The target is the ribonuclease P protein component from Actinomycetota.

Target sequence: MVRFTALNKKNDFFRLKKETNCFTEKGLRVYIEKNQEKVSRLGISISSKQTTAVERNKFKRRIKEAVRGLEDKESFDIYIIGSKKNLNLKILEIQKIISSHPKLIKK

Starting minibinder sequence: PSKEERLEAAKKELLETAKRLAKDEKVAEELFKKLEYFIEKIEKAKEKDVEPLLEEAEDEARRILEKNGVKFTAEELDELMDAHDVAVEEARS

Computed backbone of the complex, before any changes:
Amino acid sequence: MVRFTALNKKNDFFRLKKETNCFTEKGLRVYIEKNQEKVSRLGISISSKQTTAVERNKFKRRIKEAVRGLEDKESFDIYIIGSKKNLNLKILEIQKIISSHPKLIKK
Amino acid sequence: PSKEERLEAAKKELLETAKRLAKDEKVAEELFKKLEYFIEKIEKAKEKDVEPLLEEAEDEARRILEKNGVKFTAEELDELMDAHDVAVEEARS
């Protein structure tokens, strides 16, 4: 089970948000970069346009659970951008999208 | 049905979901009482505080389950928190 802390500083978000780190599937944008920390970090941004606090929290919960279900071998910075169109994704669907990221696929 | 009737029905469903998850009456009651506290707190909260309070409720539910040795899947926790979400929405409707 992957343990993580918050990735919530604006400068960390800007550094991670490079196209070389980006993978998009079903409209969910996933940025991943290996970090040199002992723990993974997770940031989640969900557009407030046309979403309620309950909807955003539900989606954040599902993302956190999907990340916890990933293989725990290395530490990563993970930033996920979602919107109203993603709110119906289930935990396993989100996990499949995240685990498909090129940075998580072992060579 | 009235707001109050919808809220009470949602709380009843939340309690039943807590019972199915915890499989221990004392743990289920602890879960329900904590989540009911958050329903009431969120009902009165400013919009900007709702999301942090929902996150706190989820963290407390996980903590209660873990401290009592309850085994649960991600889907089971999601079901519990979905039932909580329904009650929160009714309380704020």

All structures and binding outcomes here are computed predictions, and none has been measured in an experiment.

## Mutant 1: D85->K

Swapping in D85->K is predicted to leave a far weaker binder. On binder helix 4, D85 rests against target V54 and forms a salt bridge with target R61. With lysine, no reliable bound arrangement emerges, plausibly because a positive side chain now faces the arginine in place of a negative one. The starting sequence remains the working design, on which the next substitution is made.

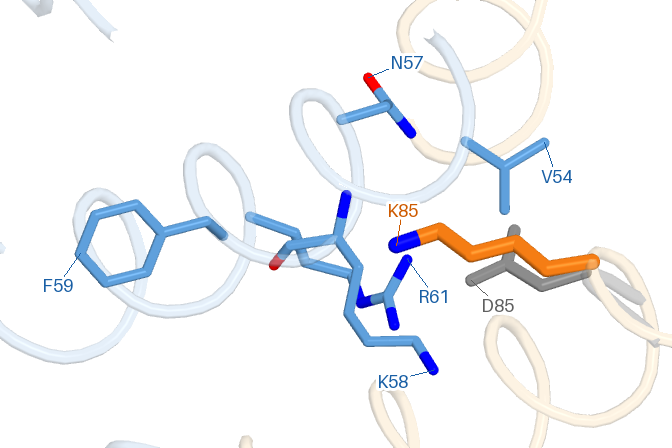
D85->K, with the mutant overlaid on the earlier pose, showing the old side chain in gray, the new one in orange and target V54, K58 and R61 in blue. Here and below, any dashes link polar atoms that lie close in one sampled model; the text follows the consensus of the predictions, so the two can differ.

## Mutant 2: E51->F

On this prediction, E51->F would make binding much weaker. E51, on binder helix 3, forms salt bridges with target R56 and K60. A phenyl ring has no charge to offer this basic patch, which may be why the mutant cannot be placed on the target with confidence. E51 stays.

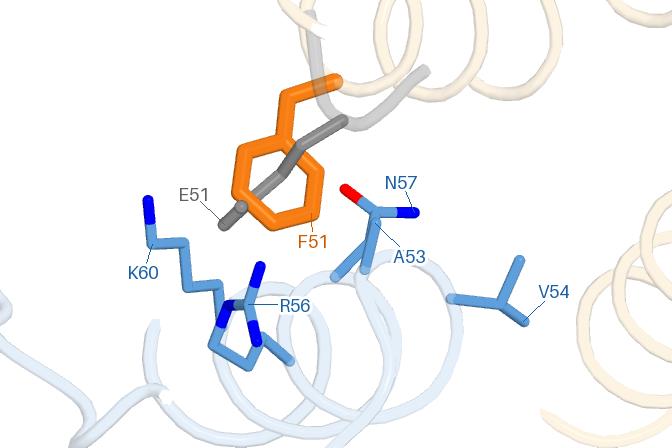
E51->F beside target A53, R56, N57 and K60.

## Mutant 3: E51->D

If E51->D goes ahead, the working design is expected to remain by far the better binder. Aspartate keeps the negative charge that pairs with target R56 and K60, yet the binding mode becomes uncertain. It is one methylene shorter than glutamate, so reach seems to matter here as well as charge. The substitution is dropped.

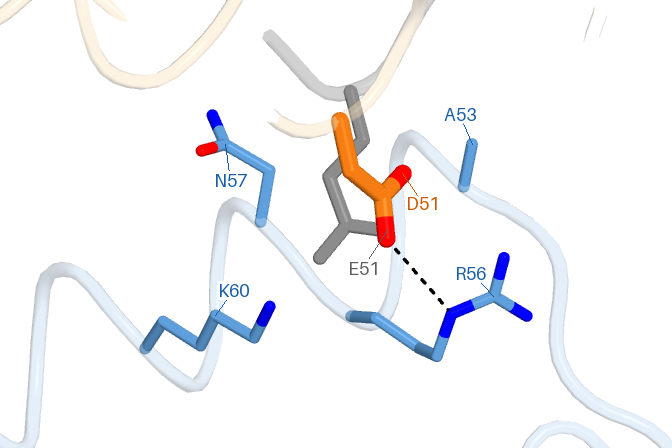
E51->D with target A53, R56, N57 and K60.

## Mutant 4: L54->Y

The computed verdict on L54->Y is reduced binding. L54, on binder helix 3, nestles against target V54 and N57, whereas tyrosine finds no lasting partner. Binder V50 also loses touch with target A53, and binder D78 stops packing against target R62 and I91. These scattered losses suggest that the larger ring fits poorly and shifts the binder. L54 is kept.

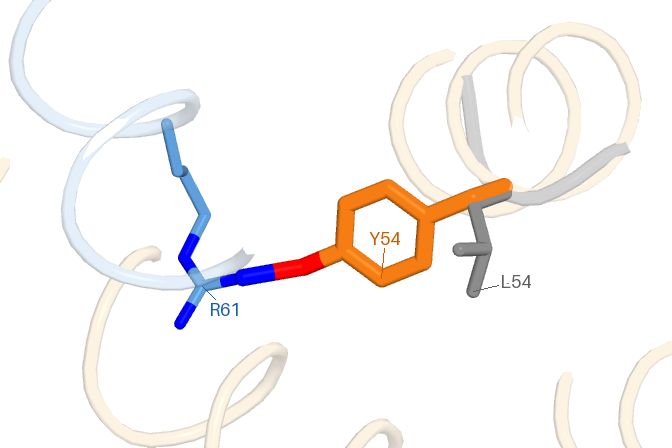
L54->Y and target R61, with the old binder overlaid on the new pose.

## Mutant 5: L54->V

Swapping in L54->V is predicted to weaken the binder greatly. Where leucine lies against target V54 and N57, valine yields no dependable complex. It is still hydrophobic, but it is shorter, branches next to the backbone and suits a helix less well. With both a larger and a smaller residue faring worse, leucine's shape appears to matter, and it stays.

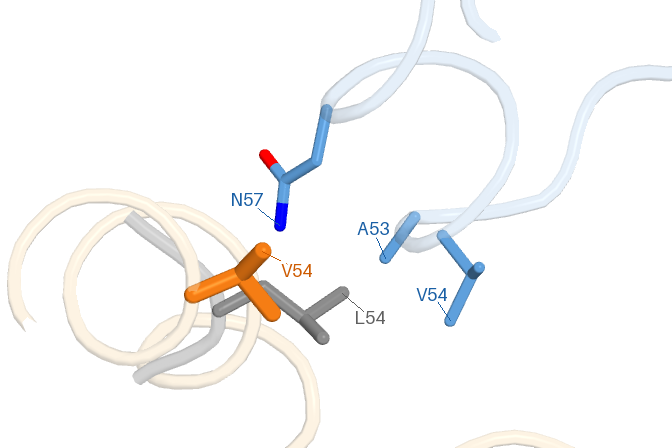
Binder L54->V beside target A53, V54 and N57.

## Mutant 6: E89->A

As modelled, E89->A would make binding weaker. E89, on binder helix 4, leans on target V54, and alanine makes no persistent contact with the target. A charged side chain can pack through its methylene groups, and alanine is probably too short to do the same. The working design keeps E89.

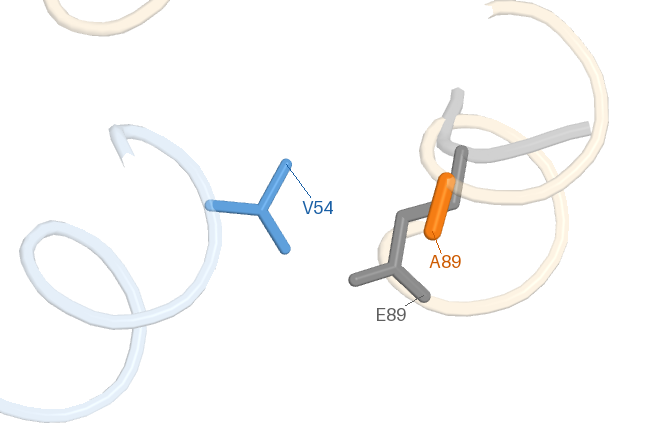
E89->A next to target V54.

## Mutant 7: R92->I

If R92->I goes ahead, the working design is predicted to be outperformed as a binder. Position 92 lies near the end of binder helix 4, and neither arginine nor isoleucine holds a steady contact with the target. Elsewhere, binder E51 gains packing against target R56, but the contacts at position 92 do not explain the result. I92 is carried forward.

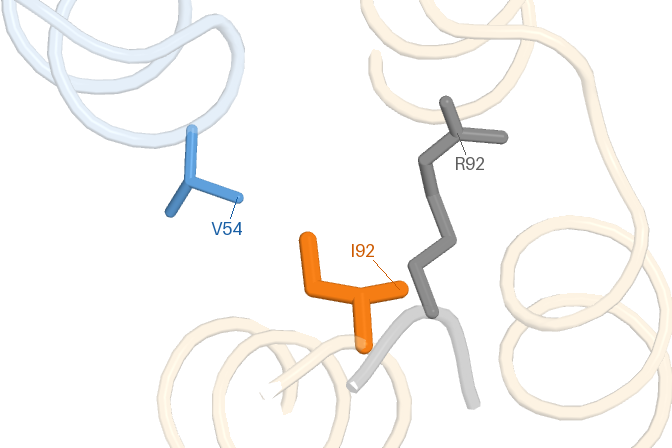
R92->I shown with target V54.

## Mutant 8: E47->Y

The predicted verdict on E47->Y is essentially unchanged binding. E47, on binder helix 3, only grazes target A53 and R56. Tyrosine settles against that alanine and forms a hydrogen bond with its backbone. Added contacts need not bring a net gain, perhaps because polar groups must give up bonds to water to make them. The working design retains E47.

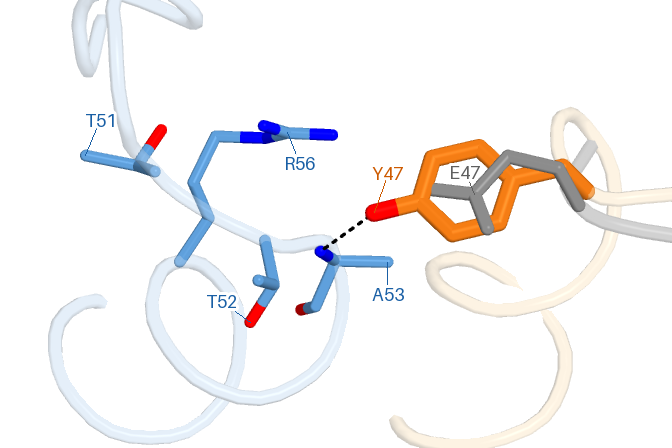
E47->Y near target T51, T52, A53 and R56.

## Mutant 9: E89->K

Swapping in E89->K is expected to leave about as good a binder. Lysine lies against target V54 as glutamate does, despite its opposite charge. Set beside the loss with alanine, this suggests that binder position 89 needs a side chain long enough to reach the valine, whichever charge it bears. With no advantage to the change, E89 stays.

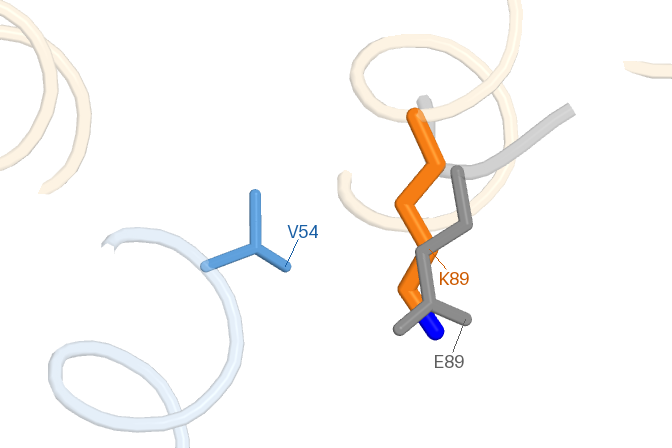
E89->K next to target V54.

## Mutant 10: D85->L

On this prediction, D85->L would make binding far weaker. Leucine could in principle suit target V54, but it cannot replace aspartate's salt bridge with target R61, and the mutant has no convincing bound position. Removing the negative charge seems to be damaging even without reversing it. The substitution is set aside.

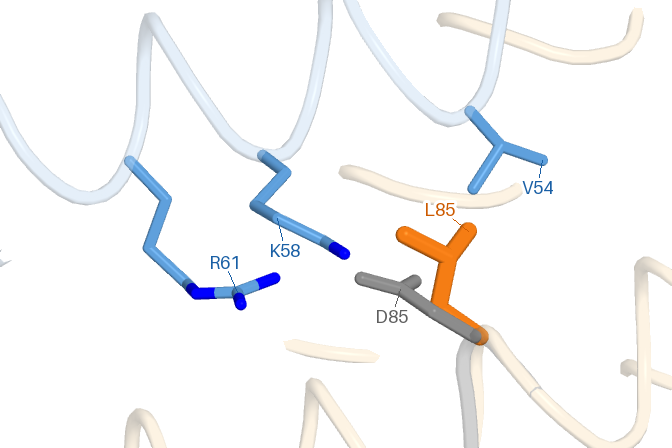
D85->L among target V54, K58 and R61, with the mutant overlaid on the earlier pose.

## Mutant 11: D85->I

If D85->I goes ahead, the working design is predicted to be much the better binder. Isoleucine does pack against target V54 and K58, but the salt bridge with target R61 is gone, and binder D78 loses contact with target I91. The likely lesson is that hydrophobic contact cannot stand in for this charge pair. D85 is retained.

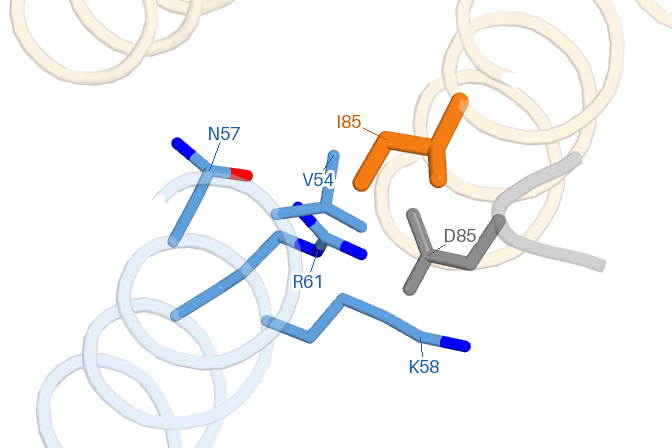
D85->I beside target V54, N57, K58 and R61.

## Mutant 12: A74->G

The modelled verdict on A74->G is improved binding. A74, early in binder helix 4, sits against target E65, while glycine only brushes target E65 and I91. Binder E51 also loses its packing against target R56. Removing a methyl group might let the helix settle more comfortably, but the contacts do not account for the gain. G74 joins I92 in the working design.

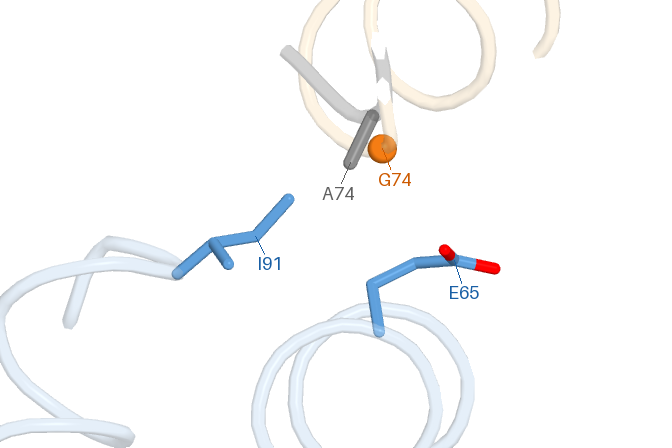
A74->G near target E65 and I91.

## Mutant 13: E51->W

Swapping in E51->W is predicted to leave a much poorer binder. Tryptophan cannot reproduce glutamate's salt bridges with target R56 and K60, and the binder's placement becomes unreliable. Together with phenylalanine and aspartate, this points to a need for a negative charge on a sufficiently long side chain. E51 remains.

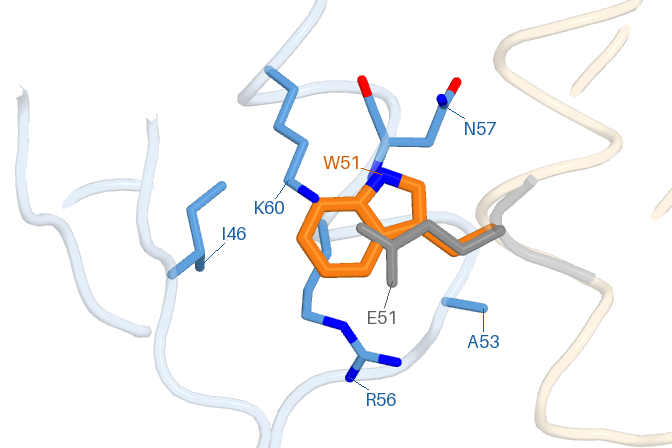
E51->W with target A53, R56, N57 and K60, the mutant overlaid on the earlier pose.

## Mutant 14: R62->W

As computed, R62->W would make binding far weaker. Binder R62, on helix 3, forms a salt bridge with target E65 and lies against target R68 despite their like charges. Tryptophan merely skims target R68. Binder E51 and L54 gain packing on target R56 and A53 respectively, but binder D78 loses its salt bridge and packing with the target's own R62, along with its contact with target I91. The lost charge pairs probably outweigh the gains, and the binder keeps R62.

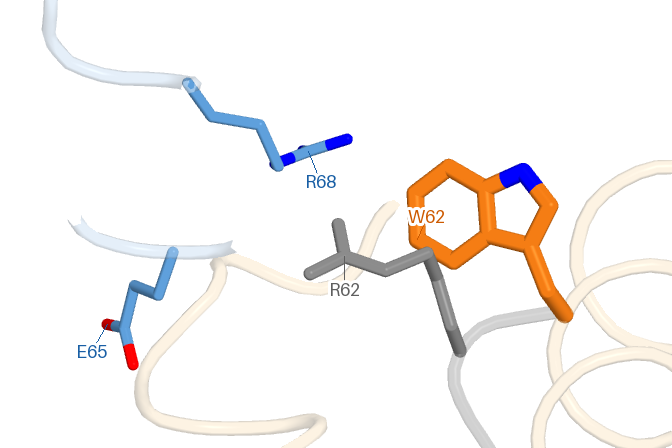
Binder R62->W beside target E65 and R68.

## Mutant 15: E58->Y

If E58->Y goes ahead, the working design is expected to be surpassed as a binder. E58, on binder helix 3, rests against target R61. Tyrosine preserves that contact, adds packing against target E65 and forms hydrogen bonds with target E65 and R68. Binder E75 also comes to rest on target L92.

A broad ring tipped with a hydroxyl that can donate and accept hydrogen bonds seems well suited to this patch of mixed charge. It may also help to remove an acid that lies close to target E65 in the starting design. Y58 is carried forward with G74 and I92.

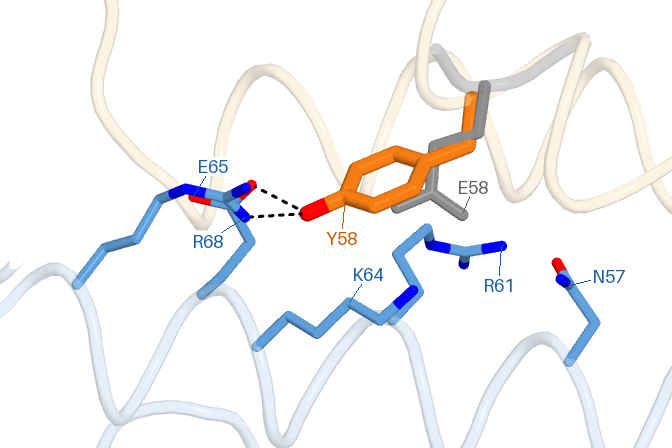
E58->Y among target R61, K64, E65 and R68.

## Mutant 16: R62->Q

The predicted verdict on R62->Q is sharply reduced binding. Glutamine removes the like-charge pairing with target R68 and forms a hydrogen bond with it, but gives up the salt bridge with target E65. Packing is also lost between binder E75 and target L92, and between binder D78 and target R62. As with tryptophan, the salt bridge appears to be worth more than relief from repulsion. Binder R62 stays.

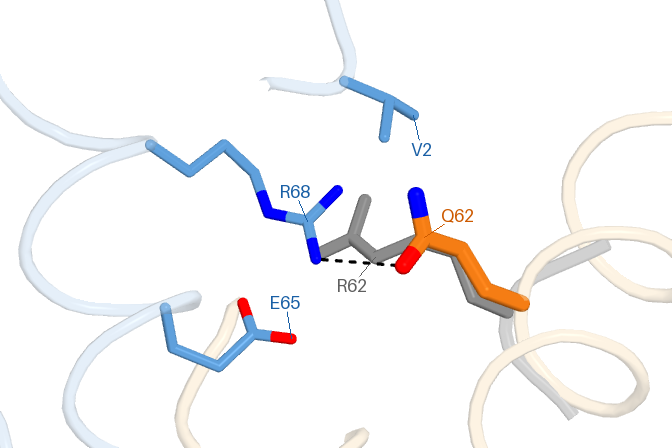
Binder R62->Q with target V2, E65 and R68.

## Mutant 17: D85->K

Swapping D85->K into the updated working design is predicted to leave a far weaker binder. Aspartate still touches target V54 and pairs with target R61, and lysine again gives no trustworthy complex. The substitutions gathered elsewhere apparently cannot offset a charge reversal here, so D85 is kept.

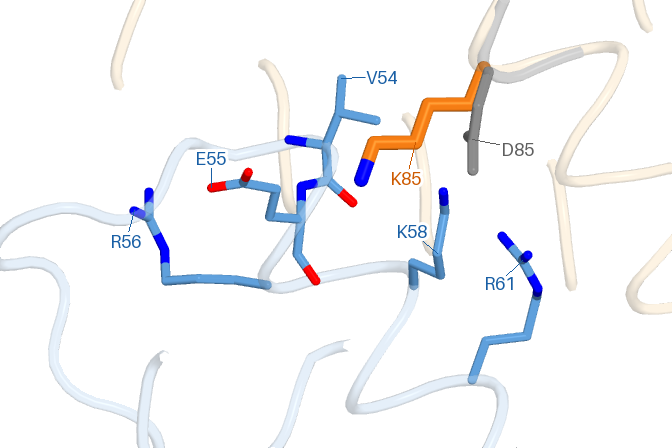
D85->K near target V54, K58 and R61, with the mutant overlaid on the earlier pose.

## The resulting design

The best design overall carries E58->Y, A74->G and R92->I. It is predicted to bind far better than the starting minibinder, and its interface is modelled with confidence.

Final sequence: PSKEERLEAAKKELLETAKRLAKDEKVAEELFKKLEYFIEKIEKAKEKDVEPLLEEAYDEARRILEKNGVKFTGEELDELMDAHDVAVEEAIS

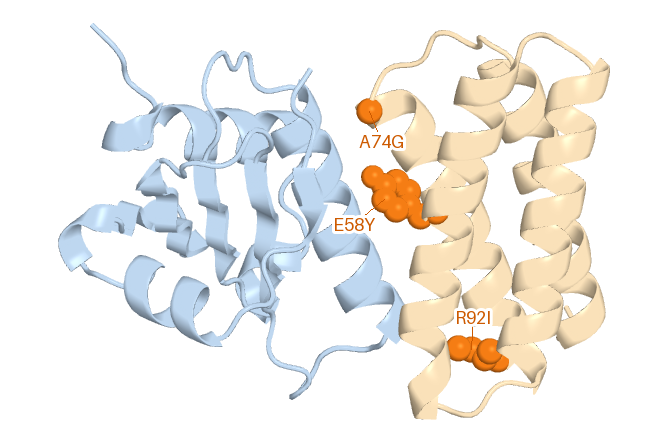
The whole final complex, with the target in pale blue, the binder in pale orange and the side chains that differ from the start as orange spheres.

## What this target wants from a binder

The predictions favor a binder whose helices 3 and 4 present well-placed acids to a largely basic, helical target surface. Binder position 51 calls for glutamate to reach target R56 and K60, and position 85 for an acid, here aspartate, to pair with target R61. Binder E55 pairs with target K64, and binder D78 and D82 with target R61 and R62, although these positions are not varied.

Around target V54, the predictions favor leucine at binder position 54 and a long side chain of either charge at 89. Near target E65 and R68, they favor tyrosine at binder position 58 and arginine at 62. Glycine at binder position 74 and isoleucine at 92 also improve predicted binding, for reasons the contacts leave open.

The binder changes that the predictions disfavor are a positive or hydrophobic residue at 85, a shorter acid or an aromatic ring at 51, tyrosine or valine at 54, an uncharged replacement at 62, and trimming 89 to alanine.